Designing a nanobody against CutA

The target is the bacterial divalent-cation tolerance protein CutA.

Target sequence: MSTDYGVAVTTFSDPETGRRIAEGLLEKRLAACVQTMPIHSAYRWKGAVQREAETMMWIKTRTALYPEVETFIRSMHPYETPEIVWLPIAAGSPDYLKWIGDETKPD

Starting nanobody, numbered sequentially along the chain: EVQLVESGGGLVQPGGSLRLSCAASGRTISGYTMAWFRQAPGQEREFVAGIKGRNDIILYADSVRGRFTNSRDNSKNTLYLQMNSLRAEDTAVYYCAAVEPGPYINILDEKYFDYWGQGTLVTVSS

This is the structural model for those sequences.
């Protein structure tokens, strides 16, 4: 079982990308909350392991809005194939989940 | 293996227009990630506009959004930059760049681009 809520996740290396995505999602009410955290990524590219410092962004919103969130991020993300994934919230405090619903646009 | 040649630069008055071309040879640029960068005298090279190879999504630097249009014609193997409402601060050498697409290519960052043209000069002056 999962709720009607979840977290969209994306990553990037430049602060301006983060600012534009966060501001746009909140302004359009596609997200109730956008959180960032520094990460270290290791990944395979051109036959070798690459390492980079990046920022991970967690985007709290309703499941029904995820397709619009993905489209918005894809339209402005500078990575060729950015990470944009959905993590459903299986359970959460009712007041917090209700707040996500109240602060995001209707379907 | 990809060779890029820019053309279309020149002298233009403020408010005027120019169209830059980046002709590619050696391989088709269909599916390549491509971008325009520019460098004014004494400045670092900066991103202007780019087009993603896998989905053709176009990004612009804030300083040119609404005035410049980036496009590609695969039948002519050519990338174009239509520059309208030109300003003195647009004066720079404009470079075309290309790279095969990949998941961690940041198109704003020149270090990811493997192929570069020699540049074409745009001067905006009265």
């Amino acid at each position: 079982m999962s709720t009607d809520y979840g977290v969209a996740v994306t990553t990037f290396s430049d602060p301006e990308t983060g600012r534009r995505i966060a501001e746009g999602l909140l302004e359009k009410r596609l997200a109730a909350c956008v959180q960032t955290m520094p990460i270290h990524s290791a990944y395979r590219w051109k036959g070798a392991v690459q390492r980079e410092a990046e920022t991970m962004m967690w985007i709290k919103t309703r499941t029904a809005l995820y397709p619009e969130v993905e489209t918005f991020i894809r339209s402005m993300h500078p990575y060729e194939t950015p990470e944009i994934v959905w993590l459903p919230i299986a359970a959460g405090s009712p007041d917090y989940l209700k707040w996500i619903g109240d602060e995001t646009k209707p379907d | 293996e990809v060779q890029l040649v820019e053309s279309g630069g020149g002298l233009v008055q403020p408010g005027g227009s120019l169209r830059l071309s980046c002709a590619a040879s050696g391989r088709t640029i269909s599916g390549y990630t491509m971008a325009w960068f520019r460098q004014a005298p004494g400045q670092e090279r900066e991103f202007v506009a780019g087009i993603k190879g896998r989905n053709d999504i176009i990004l612009y630097a804030d300083s040119v959004r609404g005035r410049f249009t980036n496009s590609r014609d695969n039948s002519k193997n050519t990338l174009y930059l239509q520059m309208n409402s030109l300003r003195a601060e647009d004066t720079a050498v404009y470079y075309c760049a290309a790279v095969e697409p990949g998941p961690y290519i940041n198109i704003l960052d020149e270090k990811y681009f493997d192929y570069w043209g020699q540049g074409t000069l745009v001067t905006v002056s009265s």

Every structure and binding effect described here is a computer prediction, not a measurement.

Problem. The starting nanobody, our first parent sequence, has no reliable modelled position on CutA, so its CDR3 residue Y112 has no assignable contacts. What does Y112D do to predicted affinity?

Solution. It leaves it about the same. Exchanging the ring for a short acidic side chain still yields no dependable complex, and the mutation is dropped.

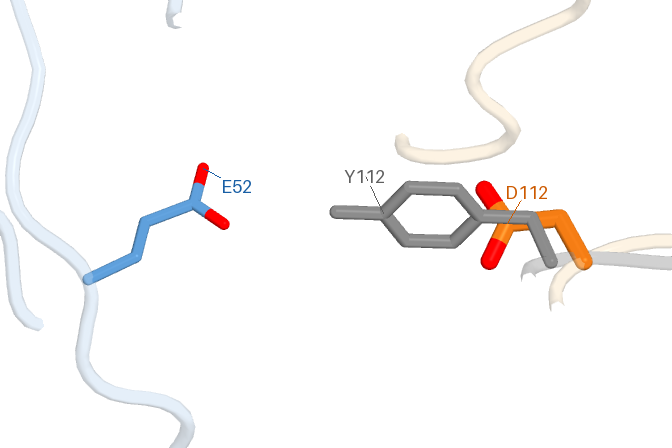
Y112D near target E52, with the old side chain gray, the new one orange and target residues blue. Here and below, any dashes link polar atoms that lie close in one sampled model; the text follows the consensus of the predictions, so the two can differ.

Problem. The binder's T33, in CDR1, likewise has no contacts we can trust yet. How does predicted binding shift, if at all, with T33I?

Solution. It shifts downward, so threonine stays. Isoleucine gives up a hydroxyl for hydrophobic bulk, but without a credible pose we cannot say why that hurts.

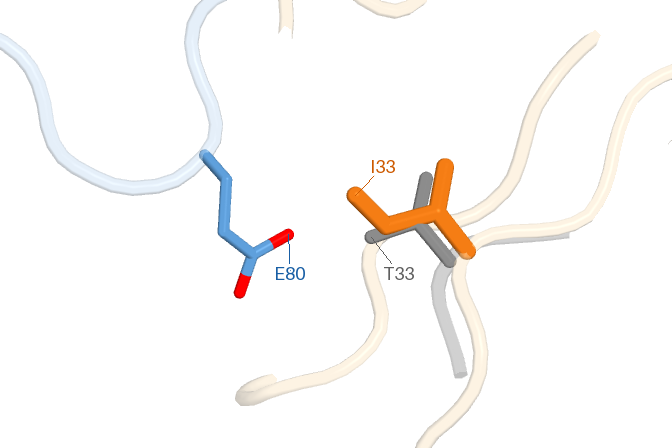
T33I near target E80.

Problem. The binder's Y104 lies in CDR3, also without assignable contacts. Is Y104R predicted to give a stronger binder, a weaker binder or no change?

Solution. A stronger binder, and this candidate becomes the parent sequence. A confident complex emerges, with R104 lying against target Y43 and W45 and forming salt bridges to target E52 and E54. Arginine plausibly suits this patch because its long stem can rest on aromatic rings while its charged tip reaches the acids.

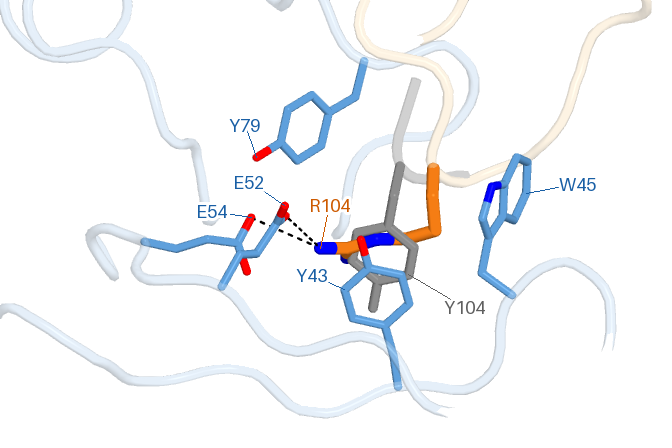
Y104R with target Y43, W45, E52, E54 and Y79.

Problem. In CDR3, N106 hydrogen-bonds to target S13 and rests against target P78 and Y79. Would N106Y bind any differently from the parent sequence in the model?

Solution. Yes, more weakly, and the pose becomes uncertain. Tyrosine may be too large for a spot where a compact amide both fits and makes a hydrogen bond. We keep N106.

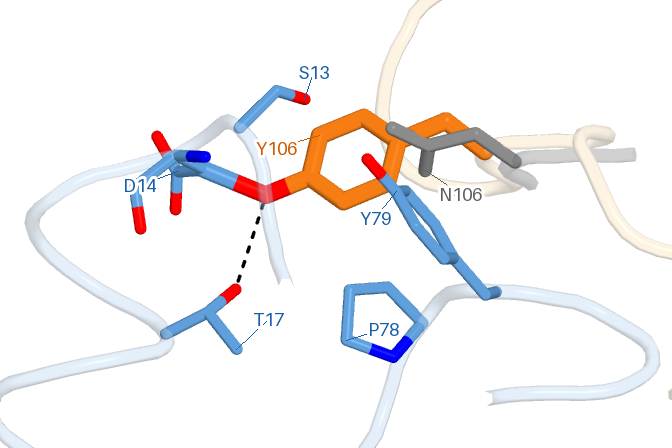
N106Y with target S13, D14, T17, P78 and Y79.

Problem. Also in CDR3, P101 leans on target E80, while I107 lies against target P78 and shares a backbone hydrogen bond with it. What would you anticipate from P101L together with I107K?

Solution. A large decline in predicted binding, with no trustworthy pose, so both are discarded. Losing proline could loosen the loop, and lysine brings charge to a nonpolar contact, but we cannot divide the blame.

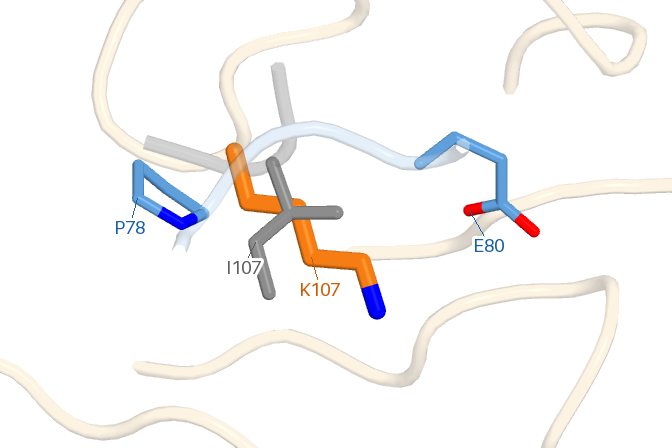
I107K with target P78 and E80.

Problem. The neighbouring binder residue, L108, also sits against target P78. What does L108A do to computed affinity?

Solution. Very little. Alanine only grazes P78, and two other contacts disappear: the salt bridge from binder D62 to target R20 and the hydrogen bond from binder N106 to target S13. These contacts seem dispensable here, but with nothing gained, the parent sequence stands.

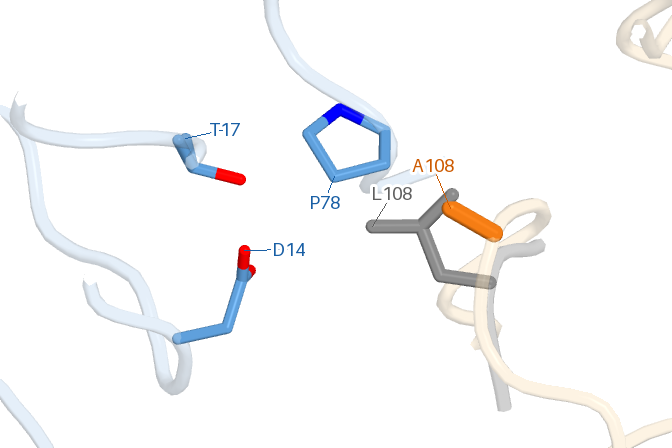
L108A with target D14, T17 and P78.

Problem. In CDR2, the backbone of G53 hydrogen-bonds to target E80. Which way, if either, does G53W move predicted binding?

Solution. Downward, and the complex is no longer placed with confidence. Glycine probably lets the backbone approach E80 closely, leaving little room for tryptophan. G53 stays.

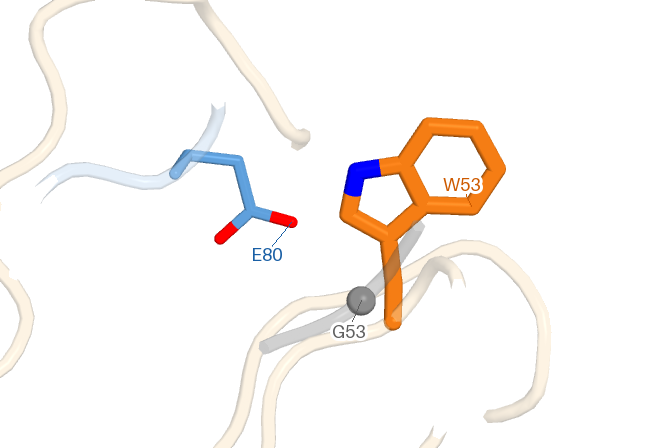
G53W near target E80.

Problem. Return to the binder's R104, which contacts target Y43 and W45 and pairs with target E52 and E54. Where does the prediction put R104V: stronger, weaker or unchanged?

Solution. Essentially unchanged, so arginine is retained. Valine makes no salt bridges, yet nestles against target Y43, E52, E54 and Y79. Binder V99 and P101 gain contacts with target W45, and binder P103 with target Y43, while binder R54 stops packing on target E80 and binder D62 moves away from target E16 and R19. Positive charge at 104 is therefore not essential, perhaps because rearranged packing compensates.

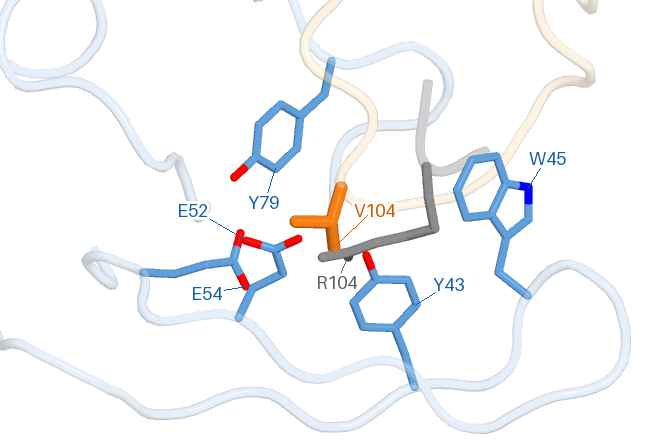
R104V with target Y43, W45, E52, E54 and Y79.

Problem. In the present parent sequence, T33 hydrogen-bonds to target E80. I105, in CDR3, touches target W45 and makes a backbone hydrogen bond with E80. Would T33N with I105T alter modelled binding?

Solution. Yes, it weakens, the pose turns unreliable, and neither mutation is kept. Asparagine may misplace the hydrogen bond, or threonine may offer W45 too little nonpolar surface. This candidate cannot tell us which.

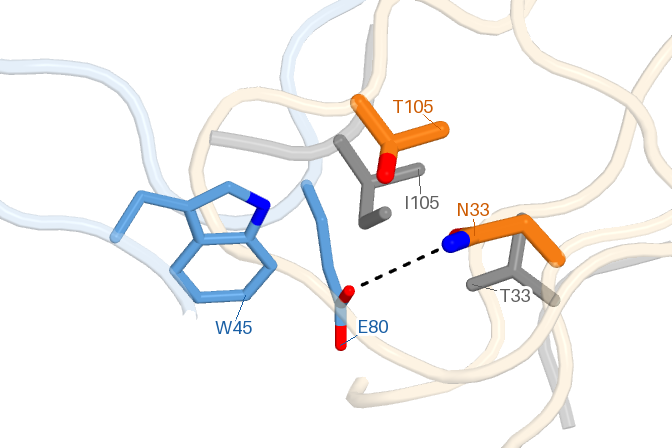
I105T and T33N with target W45 and E80.

Problem. In CDR2, R54 lies against target E80, bonds to it through the backbone, and hydrogen-bonds to target T81. Binder L59 covers target M76 and P78. What do you expect from R54S plus L59F?

Solution. Essentially no change in predicted binding, so the parent sequence stays. Serine keeps the backbone bond and adds another hydrogen bond to E80, but loses T81. Phenylalanine retains both of leucine's partners and adds target H77. Elsewhere, binder I105 gains contact with E80 and binder I57 leaves target R74. Gains and losses may simply balance.

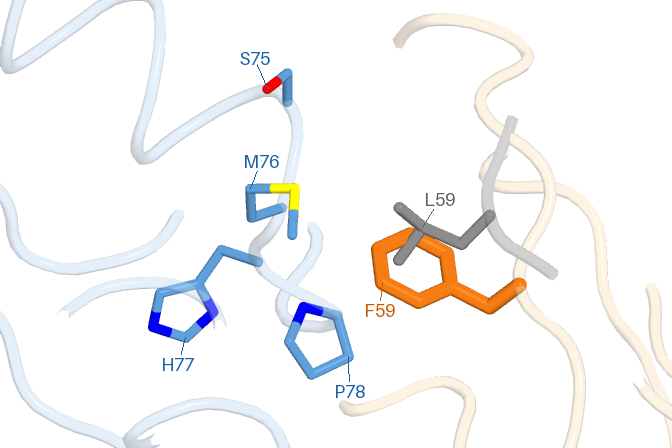
L59F with target S75, M76, H77 and P78.

Problem. Consider again the binder's R104, set among target Y43, W45, E52 and E54. What does R104F do to predicted affinity?

Solution. It reduces it, and no convincing pose remains, so R104 stays. Both tyrosine and phenylalanine fare worse here than arginine, whereas valine matches it. A rigid, bulky ring thus seems a likelier problem than the missing charge.

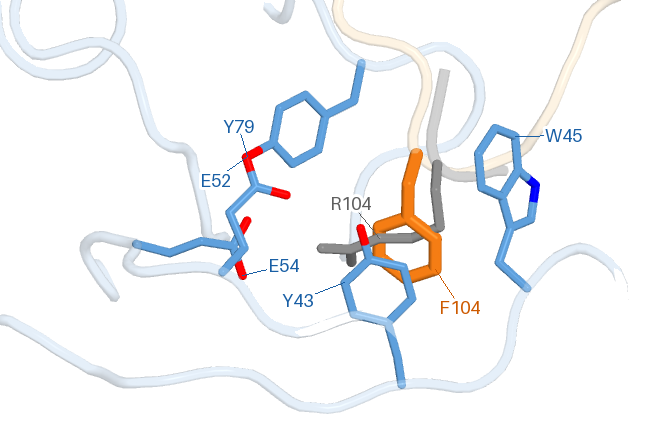
R104F with target Y43, W45, E52, E54 and Y79.

Problem. The hydrogen bond from binder T33 goes to an acid, target E80. How does computed binding shift with T33K?

Solution. It shifts sharply downward, the pose is lost, and the mutation is rejected. An opposite charge helps only if it fits. Every candidate replacing T33 has fared worse, which suggests that threonine's small size and hydroxyl suit this spot.

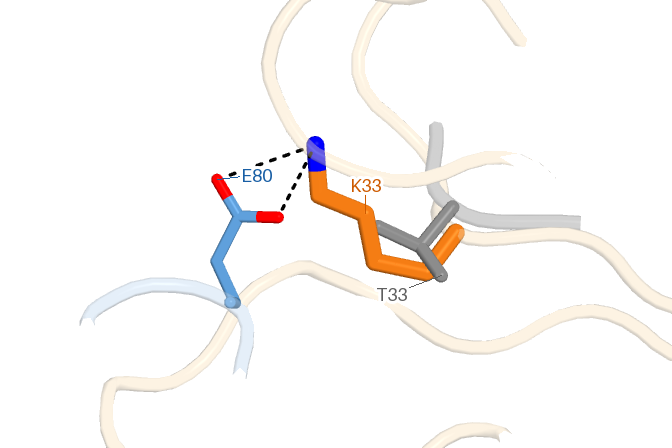
T33K near target E80.

Problem. N55 in CDR2 has no steady contact with CutA, and G102 in CDR3 just brushes target W45 and E80. How would you classify N55T with G102E: stronger, weaker or unchanged?

Solution. A much stronger binder by prediction, and both mutations enter the parent sequence. T55 only skims target R74 and E80, and E102 only skims target W45, K46 and E80. Binder Y112 now rests on W45, while binder I105 loses that contact. Glutamate might restrain the loop or complement K46's positive charge, but such light contacts do not explain so large a gain, and neither mutation can be credited alone.

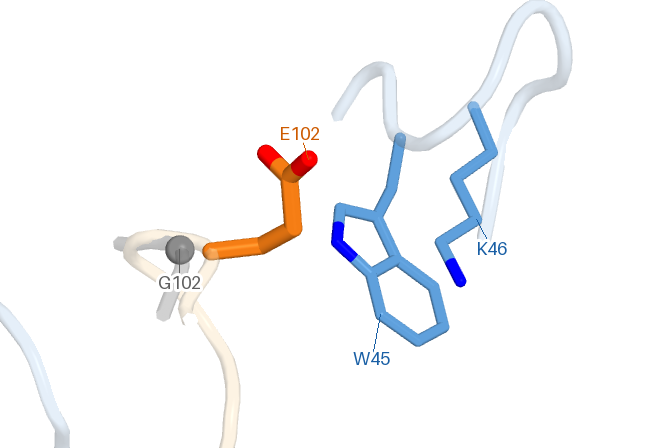
G102E with target W45 and K46.

Problem. With the binder's Y112 now against target W45, would Y112H bind any differently in the model?

Solution. Yes, more strongly, and the mutation is carried forward. Histidine still contacts W45, binder E102 gains a hydrogen bond to it, and binder I105 returns to it, although binder L59 leaves target M76. The smaller ring may let its neighbours settle around the tryptophan. Y112D was tried before there was a reliable pose, so it says little about this contact.

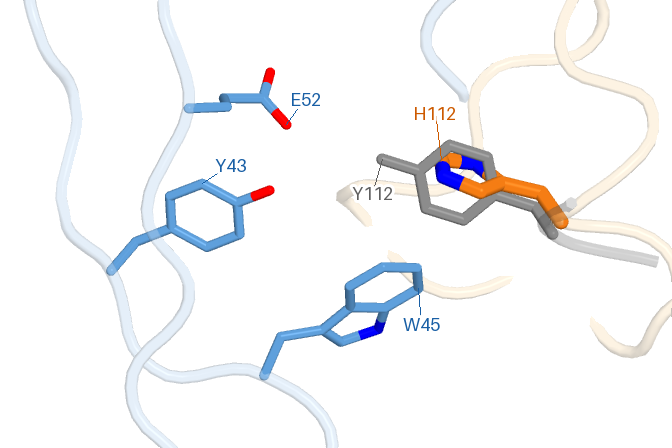
Y112H with target Y43, W45 and E52.

Problem. The binder's L59 now rests on target P78. What outcome would you anticipate from L59T?

Solution. A decline in predicted binding, so leucine stays. Threonine loses P78 and scarcely reaches target H77, and binder P103 stops packing against target T81. Since phenylalanine was tolerated alongside R54S, position 59 seems to need a sizeable hydrophobic side chain.

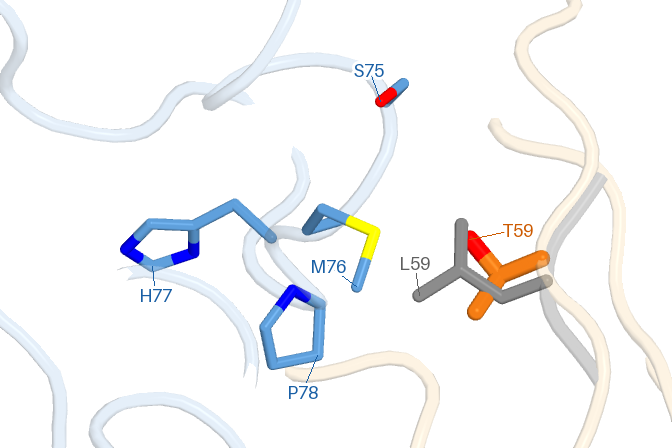
L59T with target S75, M76, H77 and P78.

Problem. The binder's I107 still meets target P78 through both packing and a backbone hydrogen bond. What does I107F do to modelled affinity?

Solution. It leaves it about level, and is not adopted. Phenylalanine preserves both interactions. Binder L59 gains target M76 and H77, and binder D62 packs against target R20, while binder K52 loses its packing on P78. The site apparently accepts a larger hydrophobic group without rewarding it.

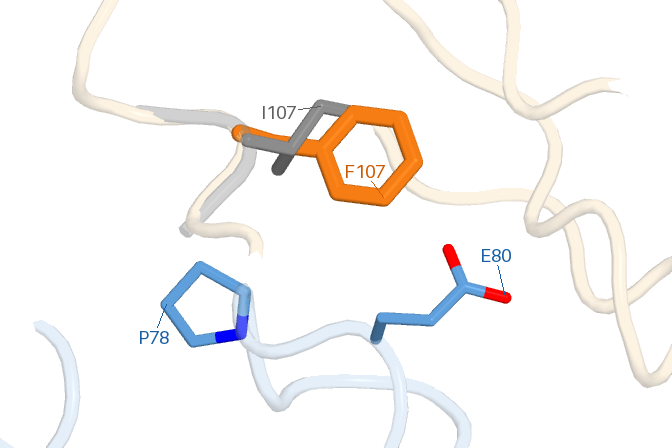
I107F with target P78 and E80.

Problem. In CDR3, P103 lies against target T81 and shares a backbone hydrogen bond with it, while L108 touches target P78. How does predicted binding shift with P103Q and L108V together?

Solution. It shifts downward, and neither is kept. Both new residues preserve those contacts, and binder R54 even gains a hydrogen bond to T81, so the contacts do not explain the loss. Because alanine was tolerated at 108 in an earlier parent sequence, lost proline rigidity is a reasonable but untested suspect.

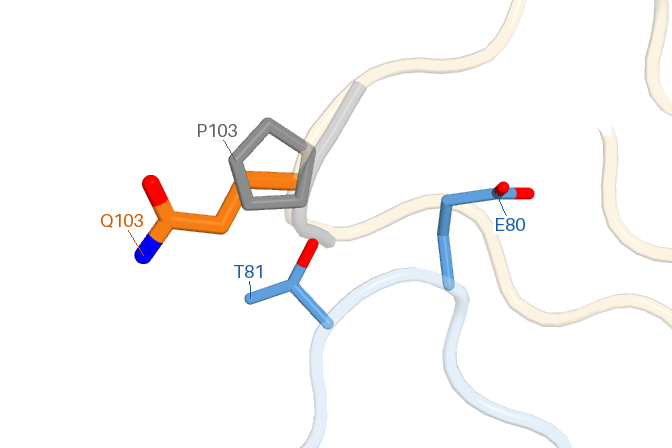
P103Q with target E80 and T81.

The best design carries N55T, G102E, Y104R and Y112H. It has a confident modelled interface and is predicted to bind far better than the starting nanobody.

Final sequence: EVQLVESGGGLVQPGGSLRLSCAASGRTISGYTMAWFRQAPGQEREFVAGIKGRTDIILYADSVRGRFTNSRDNSKNTLYLQMNSLRAEDTAVYYCAAVEPEPRINILDEKHFDYWGQGTLVTVSS

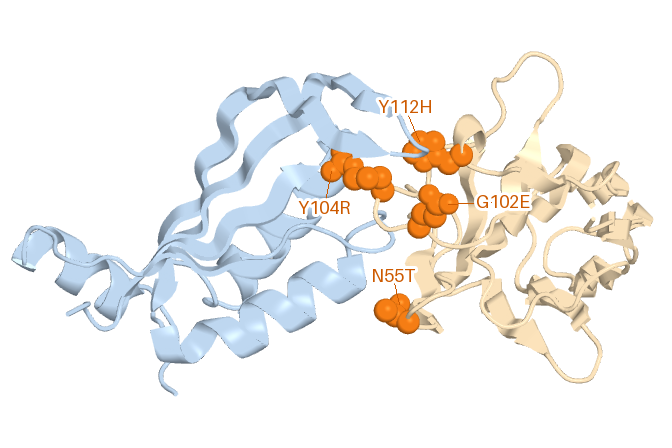
The final complex, with CutA pale blue, the nanobody pale orange and side chains that differ from the start as orange spheres.

So what does CutA want from a binder? The predictions favor a close fit along its loop from P78 to T81. Binder P103, I105 and I107 make backbone hydrogen bonds to that loop, while T33, K52, G53 and R54 converge on target E80. Keep threonine at 33, glycine at 53 and a compact polar residue at 106. Cover target P78 with substantial hydrophobic side chains at 59 and 107; size matters less at 108.

Around target W45, the predictions favor glutamate at 102, introduced together with threonine at 55, plus isoleucine at 105 and histidine at 112. At 104, arginine spans the target's aromatic and acidic residues, though valine did about as well where tested.

The predictions argue against aromatic rings at 53, 104 and 106, lysine or isoleucine at 33, and threonine at 59. Keeping the prolines at 101 and 103 is prudent, although each was replaced only alongside another mutation.